# Nanobody design against an EthD domain protein

The target is an EthD domain-containing protein from Sphingomonas.

Target sequence: MMVTMTVLYPYDAEKPFDEAYFTATHVPLLKEVWGDAVTVVSVHHALAGLSGDPAFSTIAQVDFASMEAFQQAMAQPRSAEVQGDVVNYSGVVPQVQLSRKVA

Starting nanobody, numbered sequentially along the chain: EVQLQESGGGLVQAGGSLRLSCAASGRTSSIVGRGWFRQAPGKEREFVAEIFPFDGETYYADSVKGRFTISRDNAKNTVYLQMNSLKPEDTAVYYCAALVERGFFLTYWGQGTQVTVSS

The two are predicted to dock like this:
């Protein structure tokens, strides 16, 4: 069963998301550390909100091959390095949830 | 901080059973998953089982499916691993794990309990 870690970066006009760092440095780092456990990384930057500012500036979705792959990845010592890198591209604390992929 | 304490390890003959316990204390409100890992000599620590408090769903490594059962007692803040039909290959130090959410996912570890399965 595939699982997805969804990382939601709240929108804050005063705390912009560093897209260049994220794509050039952070995504390669997570792929290096988590390796084959990760099957897909998709990152979406907001264009608009329906009735105002978007709720999130950026939504990242990291697919793992299985719950076992996810749990094994989170247990790696270098996973703290991936998580700690957030300060280099985000001025906000992200919201994170784990979901199962149903379609 | 989350603190985890395992108990219930020991020596058992192949085909036997053991039940491991893991009590959690400290800042337990941030725990989003409870589970078990194991580490055999010379091998990496590997996932065994997880239970998510949110919906009670359970997940198992393929090597233990049908033999091991994870369960919980919310009143005691404790999870259990019932290990049946034990094999020598199950010999390892078993670690209780707590998946914690604080902006990202983090895993907290217990000290480990030895399980030895003799043939």
């Amino acid at each position: 069963m595939m699982v997805t870690m969804t990382v939601l970066y709240p929108y804050d006009a005063e705390k912009p998301f560093d897209e260049a760092y994220f794509t050039a440095t952070h995504v390669p780092l997570l792929k290096e550390v988590w390796g084959d456990a990760v099957t897909v990384v998709s990152v979406h930057h907001a264009l608009a909100g329906l009735s105002g500012d978007p709720a999130f500036s950026t939504i990242a979705q990291v697919d793992f091959a299985s719950m076992e792959a996810f749990q094994q990845a989170m247990a790696q010592p270098r996973s703290a390095e991936v998580q700690g890198d957030v300060v280099n591209y985000s001025g906000v604390v992200p919201q994170v949830q784990l979901s199962r992929k149903v379609a | 901080e989350v603190q985890l304490q395992e108990s219930g390890g020991g020596l058992v003959q192949a085909g036997g059973s053991l039940r491991l316990s893991c009590a959690a204390s400290g800042r337990t409100s941030s725990i989003v998953g409870r589970g078990w890992f194991r580490q055999a000599p010379g091998k990496e620590r590997e996932f065994v089982a997880e239970i998510f408090p949110f919906d009670g769903e359970t997940y198992y490594a393929d090597s233990v499916k049908g033999r091991f059962t994870i369960s919980r007692d919310n009143a005691k803040n404790t999870v259990y691993l019932q290990m049946n039909s034990l094999k020598p290959e199950d010999t390892a130090v078993y670690y209780c794990a707590a998946l914690v959410e604080r902006g990202f996912f983090l895993t907290y570890w217990g000290q480990g309990t030895q399980v030895t399965v003799s043939s």

All structures and binding effects described here come from computation rather than measurement.

## CDR2 beside target Gln71

The Glu50Leu form of the binder is predicted to grip the target less tightly than the starting design. Binder Glu50, in CDR2, hydrogen-bonds to target Gln71. A leucine side chain cannot form that bond, and the variant has no reliable modelled pose. The position probably needs a polar partner for the glutamine amide. The starting design remains the parent sequence, the one that receives the next mutations.

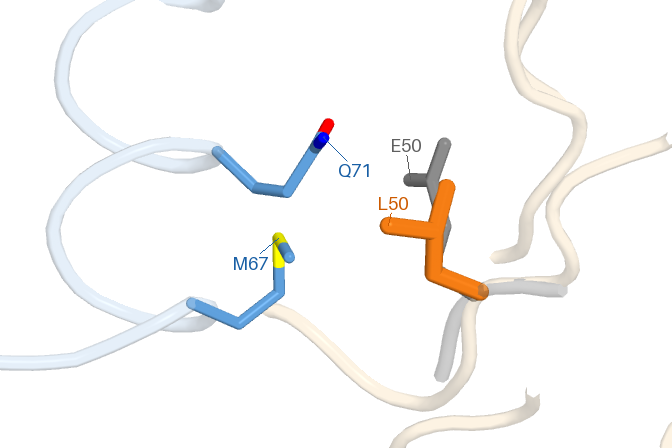
Glu50Leu near target Met67 and Gln71, with the old side chain in gray, the new one in orange and target residues in blue. Each close-up shows one of several predicted models, with close polar atoms joined by dashes; the discussion ignores those that don't recur across predictions.

## The CDR3 loop

A binder with Leu99Pro, Glu101Ser and Phe104Leu is a much weaker predicted hit than the parent sequence. In the parent's CDR3, Leu99 rests against target Phe70 and Met74, Glu101 grazes target Val96, and Phe104 lies against target Val7, Gln83, Val86 and Pro94. The variant cannot be placed with confidence. Proline may distort the loop, and leucine offers less surface than phenylalanine, but these effects cannot be separated here.

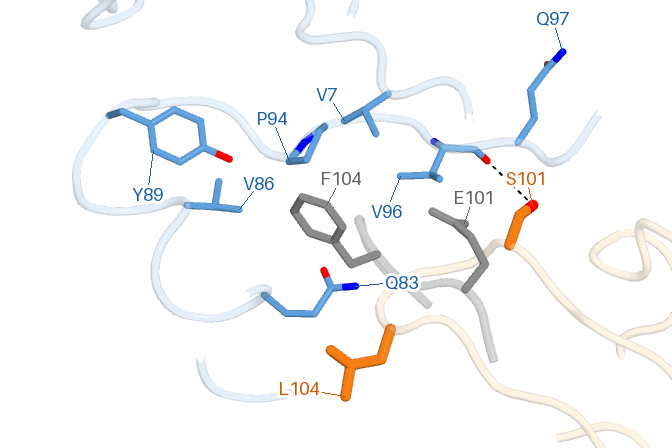
Phe104Leu and Glu101Ser, with target residues including Val7, Gln83, Val86, Pro94 and Val96.

Gly103Tyr appears to improve predicted binding to the target. With no side chain, binder Gly103 only brushes target Val93, Pro94 and Val96. Tyr103 packs against target Gln83, Val86, Val87, Val93 and Pro94, and makes a hydrogen bond to Gln83 involving the backbone. Nearby, binder Glu101 settles onto target Val96, and binder Phe104 reaches target His26. The likely benefit is a broad ring covering a mostly nonpolar patch. This variant becomes the parent sequence.

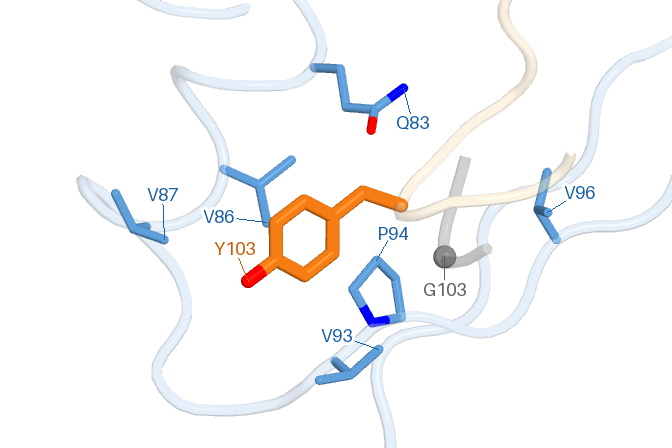
Gly103Tyr with target Gln83, Val86, Val87, Val93, Pro94 and Val96.

Phe104Met and Phe105Leu, when placed in the parent sequence, shift predicted binding unfavorably. Binder Phe104 touches target Val7, His26, Val82, Gln83 and Val86, whereas methionine keeps only Gln83. Binder Phe105 spans target Met5, Phe70, Met74 and Val96 through Leu98. Leucine retains Phe70 and Val96 and adds a backbone hydrogen bond with Gln83, while binder Tyr103 loses its hold on that glutamine. Both replacements are hydrophobic, which suggests that size and shape matter as well.

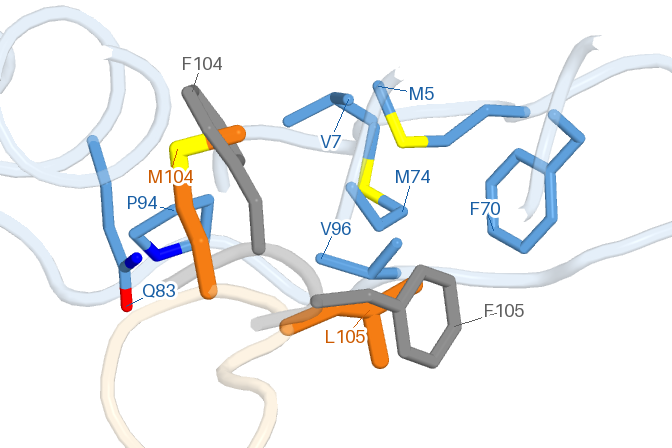
Phe105Leu and Phe104Met, with target residues including Met5, Val7, Phe70, Met74, Gln83 and Val96.

Arg102Ser, Phe105Asp and Thr107Ser together may render the binder far less potent than the parent sequence, according to the prediction. Binder Arg102 loses its packing on target Gln83, Asp105 keeps none of the phenylalanine's contacts, and position 107 stays marginal. The pose shifts, and binder Leu99 leaves target Met74. Burying a carboxylate among nonpolar side chains is costly, so Asp105 is a plausible cause, though it is not tested alone.

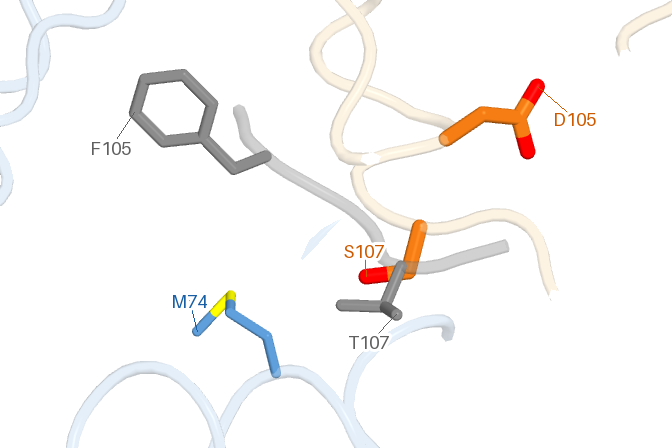
Phe105Asp and Thr107Ser near target Met74, with the old binder laid onto the new pose.

The form carrying Glu101Phe, Arg102Leu and Leu106Glu is expected to hold the target less tightly. Binder Phe101 simply touches target Val96, as the glutamate does. Leu102 gives up the contact with target Gln83, and Glu106 abandons the leucine's place against target Ser79, Ala80 and Gln83. Binder Tyr103 also loses Gln83 and Val86. New contacts from binder Phe104 and Phe105 apparently do not make up for this loosening along the target helix.

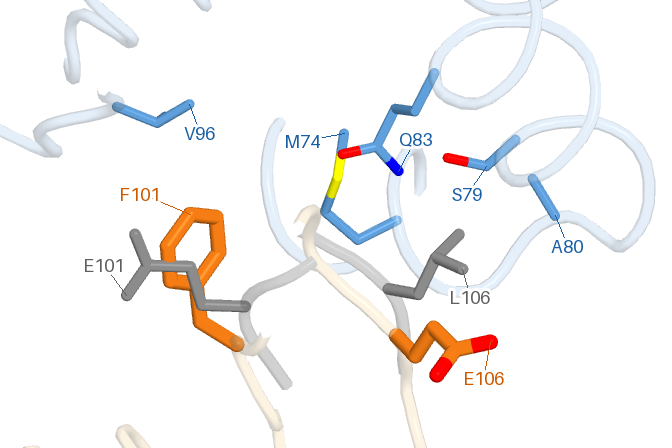
Leu106Glu and Glu101Phe with target Met74, Ser79, Ala80, Gln83 and Val96.

A binder with Ser29Asp, Glu101Tyr and Tyr103Ile is predicted to be a far weaker hit. Position 29, in CDR1, makes no lasting contact in either form. Binder Tyr101 adds hydrogen bonds to the backbone of target Pro94 and Val96, while Ile103 keeps target Gln83, Val86 and Pro94 but misses Val87 and Val93. The smaller side chain may cover the patch less well, although the contacts do not explain so large a drop.

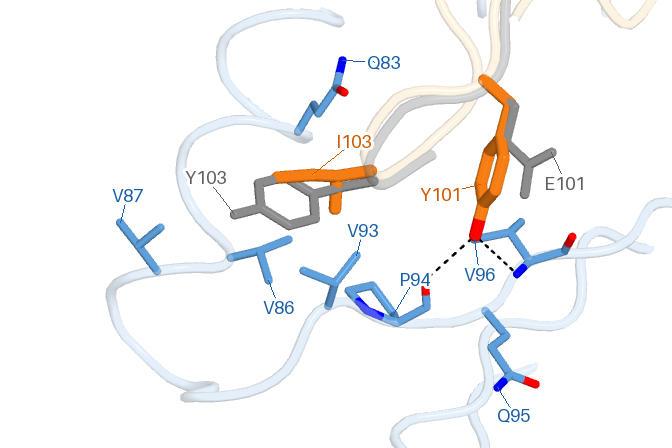
Tyr103Ile and Glu101Tyr beside target Gln83, Val86, Val87 and Val93 through Val96.

## The aromatic residues of CDR2 and CDR3

Tyr59Gln with Tyr103Ser appears to impair predicted binding severely. Binder Tyr59, in CDR2, lies on target Met1 and Met67, and binder Tyr103 covers the patch around target Val86 and Pro94. With both rings replaced by smaller polar groups, no dependable pose emerges. Lost nonpolar packing at either site, or both, could be responsible.

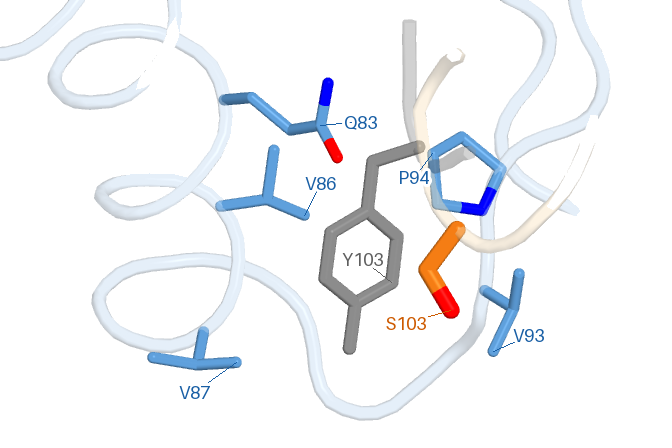
Tyr103Ser with target Gln83, Val86, Val87, Val93 and Pro94, the variant laid onto the earlier design's pose.

Phe52Asn and Phe104Asn, introduced into the parent sequence, shift computed binding sharply for the worse. Binder Phe52 normally meets target Met67 and Leu98, while binder Phe104 lies against target Val7, Val82, Val86 and their neighbors. Asparagine is short and seeks hydrogen bonds, so it probably suits neither surface. The variant's placement on the target is uncertain.

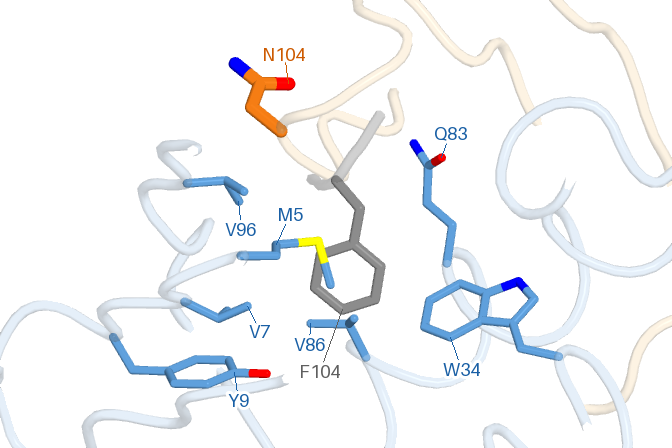
Phe104Asn with target Met5, Val7, Tyr9, Trp34, Gln83, Val86 and Val96.

Phe52Ile with Arg102Lys may leave the binder less potent in the prediction. Binder Ile52 no longer holds target Met67 or Leu98, and Lys102 only skims target Gln83. Binder Glu50 regains its hydrogen bond to target Gln71, evidently without offsetting these losses. Even substitutions that preserve hydrophobicity or charge can give up contacts when the shape changes.

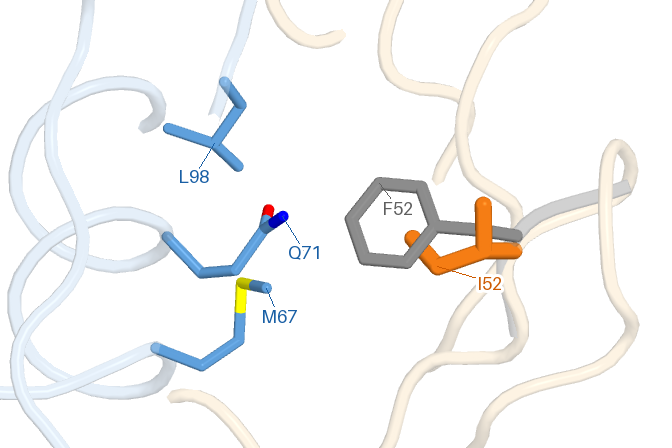
Phe52Ile with target Met67, Gln71 and Leu98.

The Phe52Trp form is predicted to grip the target much less tightly. Where binder Phe52 fits against target Met67 and Leu98, tryptophan yields no credible pose. Because this mutation stands alone, it shows that an aromatic ring is not sufficient here. The larger indole may be difficult to accommodate.

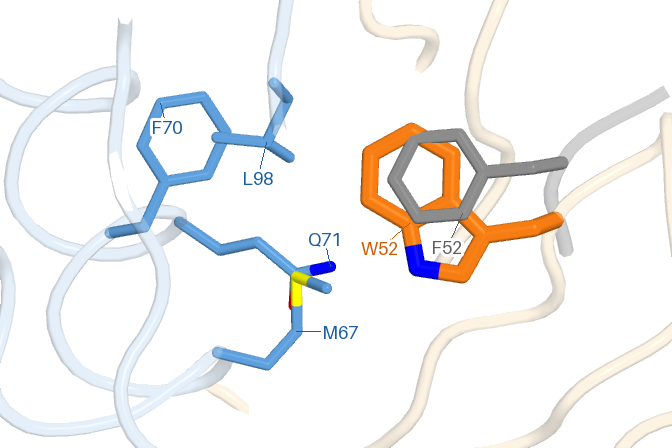
Phe52Trp with target Met67, Phe70, Gln71 and Leu98.

A binder with Tyr59Asn and Phe104Leu is a considerably weaker computed hit. The mutations remove the ring on target Met1 and Met67 and the ring among target Val7, His26 and Val86, and the complex cannot be modelled reliably. Every replacement of binder Phe104 so far accompanies a loss. That suggests the ring matters, although other mutations are always present too.

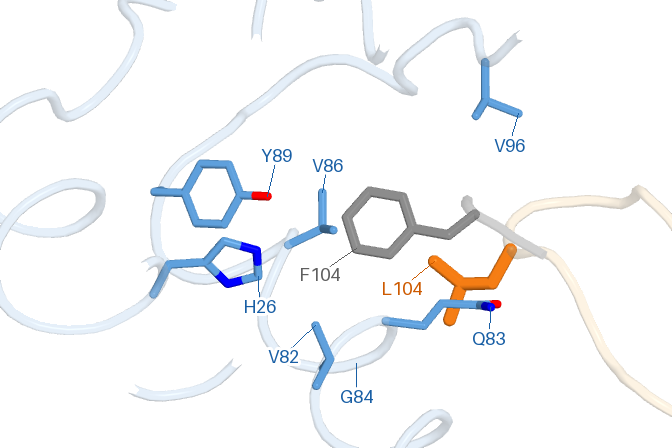
Phe104Leu among target residues including His26, Val82, Gln83 and Val86, the variant laid onto the earlier design's pose.

## CDR3 along the target helices

Leu106Arg with Thr107Glu appears to weaken predicted binding. Binder Leu106 packs on target Ser79, Ala80 and Gln83. Arginine instead hydrogen-bonds to target Gln71 and forms a backbone-to-backbone bond with target Met74, while Glu107 loses the threonine's light touch on Met74 and Ala75. Elsewhere, binder Leu99 leaves target Phe70 and Met74, and binder Glu101 leaves target Val96. The added hydrogen bonds seem not to repay the lost packing.

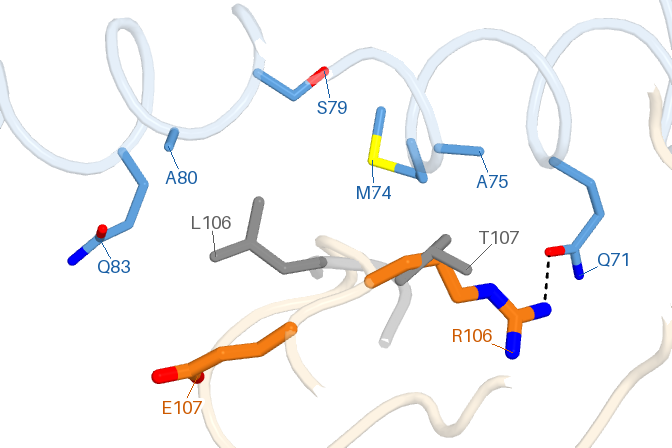
Leu106Arg and Thr107Glu with target Gln71, Met74, Ala75, Ser79, Ala80 and Gln83.

Arg102Gly and Leu106Tyr, placed in the parent sequence, produce a large favorable shift in predicted binding. Binder Gly102 trades the arginine's packing on target Gln83 for a backbone hydrogen bond to it. Tyr106 makes the same backbone bond to target Met74 as Arg106 does, but also packs against target Gln71, Met74 and Ala75.

The pose shifts as well. Binder Phe104 reaches target Met5 and Trp34, and binder Glu50 hydrogen-bonds to target Gln71, while binder Phe52 lifts away from target Met67 and Leu98. Glycine's flexibility may let the loop reseat while tyrosine anchors it, but neither mutation can be credited alone. Both enter the parent sequence.

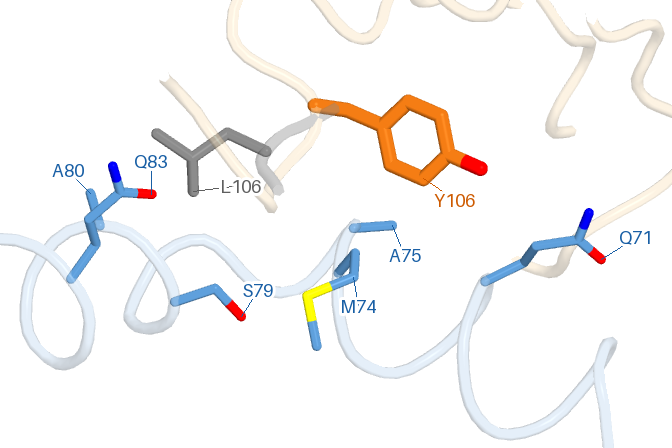
Leu106Tyr with target Gln71, Met74, Ala75, Ser79, Ala80 and Gln83.

## The loops around the helical face

Phe52Trp, on this new parent sequence, may render the binder less potent by prediction. Binder Phe52 now only grazes target Gln71, whereas Trp52 reaches target Met67 and Leu98. The added contacts do not explain the decline. Tryptophan is disfavored on both parents, less severely here, perhaps because the shifted pose leaves more room.

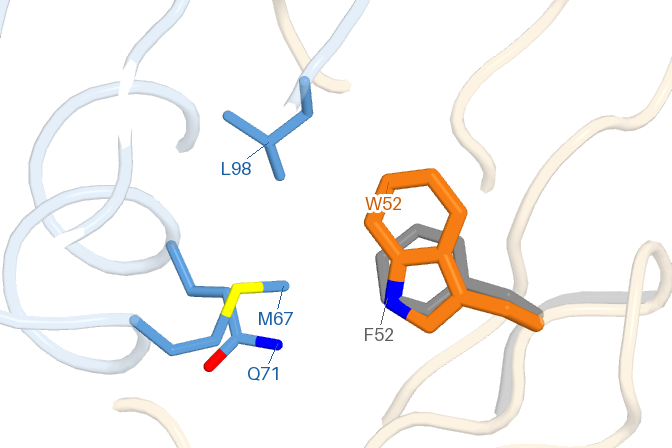
Phe52Trp beside target Met67, Gln71 and Leu98.

The form with Gly33Ser, Phe54Arg and Thr107Ala is predicted to grip the target more tightly. These positions lie in CDR1, CDR2 and CDR3 respectively, and none has a persistent target contact before or after. Elsewhere, binder Phe47 gains packing on target Gln72, and binder Phe52 returns to target Met67. The effect is presumably indirect, perhaps through loop shape, and cannot be assigned to one mutation. All three are carried into the parent sequence.

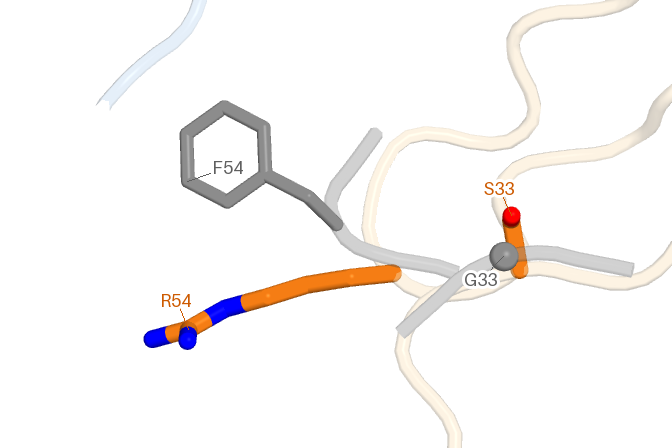
Gly33Ser and Phe54Arg, with no target residue close enough to be drawn.

A binder with Tyr59Asn and Phe105Tyr is a weaker predicted hit than the parent sequence. Binder Tyr59 packs on target Met67, while asparagine only skirts Met67 and Gln71. Binder Phe105 now sits against target Met74, Ser79, Ala80 and Gln83, and tyrosine keeps these contacts. The visible loss is therefore at position 59, though a cost from the added hydroxyl at 105 cannot be excluded. The parent is retained.

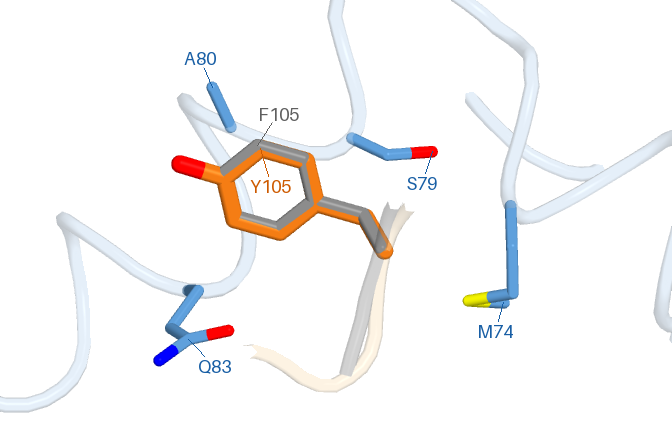
Phe105Tyr with target Met74, Ser79, Ala80 and Gln83.

## The whole interface

The best design carries Gly33Ser, Phe54Arg, Arg102Gly, Gly103Tyr, Leu106Tyr and Thr107Ala. It is predicted to bind far better than the starting nanobody, and its interface is modelled with confidence.

Final sequence: EVQLQESGGGLVQAGGSLRLSCAASGRTSSIVSRGWFRQAPGKEREFVAEIFPRDGETYYADSVKGRFTISRDNAKNTVYLQMNSLKPEDTAVYYCAALVEGYFFYAYWGQGTQVTVSS

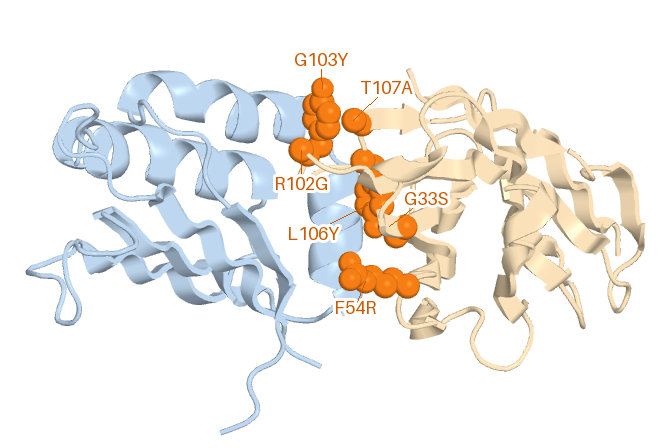
The final complex, with the target in pale blue, the binder in pale orange and side chains that differ from the start as orange spheres.

The predictions favor aromatic CDR3 side chains against the target's helical face. Binder Phe104 lies among target Met5, Trp34, Met74, Val82 and Gln83. Binder Phe105 covers target Met74, Ser79, Ala80 and Gln83, and binder Tyr106 lies along target Gln71, Met74 and Ala75. Backbone hydrogen bonds tie binder Gly102 and Phe104 to target Gln83, and Tyr106 to target Met74. Tyrosine at binder position 103 helps in the earlier pose, although it is not among the main final contacts.

Outside CDR3, the models favor Glu50 as a polar partner for target Gln71, with Phe52 and Tyr59 against target Met67. The binder's framework supplies Phe37, Phe47 and Trp109 for packing along target Glu68, Gln71, Gln72 and Ala75, and Arg45 and Phe47 make backbone hydrogen bonds with Gln72. These framework positions are untested, as is binder Asp62, which sits near the like charge of target Glu68.

The predictions argue against leucine at binder position 50 and tryptophan at 52. With less certainty, since the mutations come in groups, they also disfavor smaller or more polar replacements for the rings at 52, 59 and 103 through 105, and charged side chains at 105 or 106.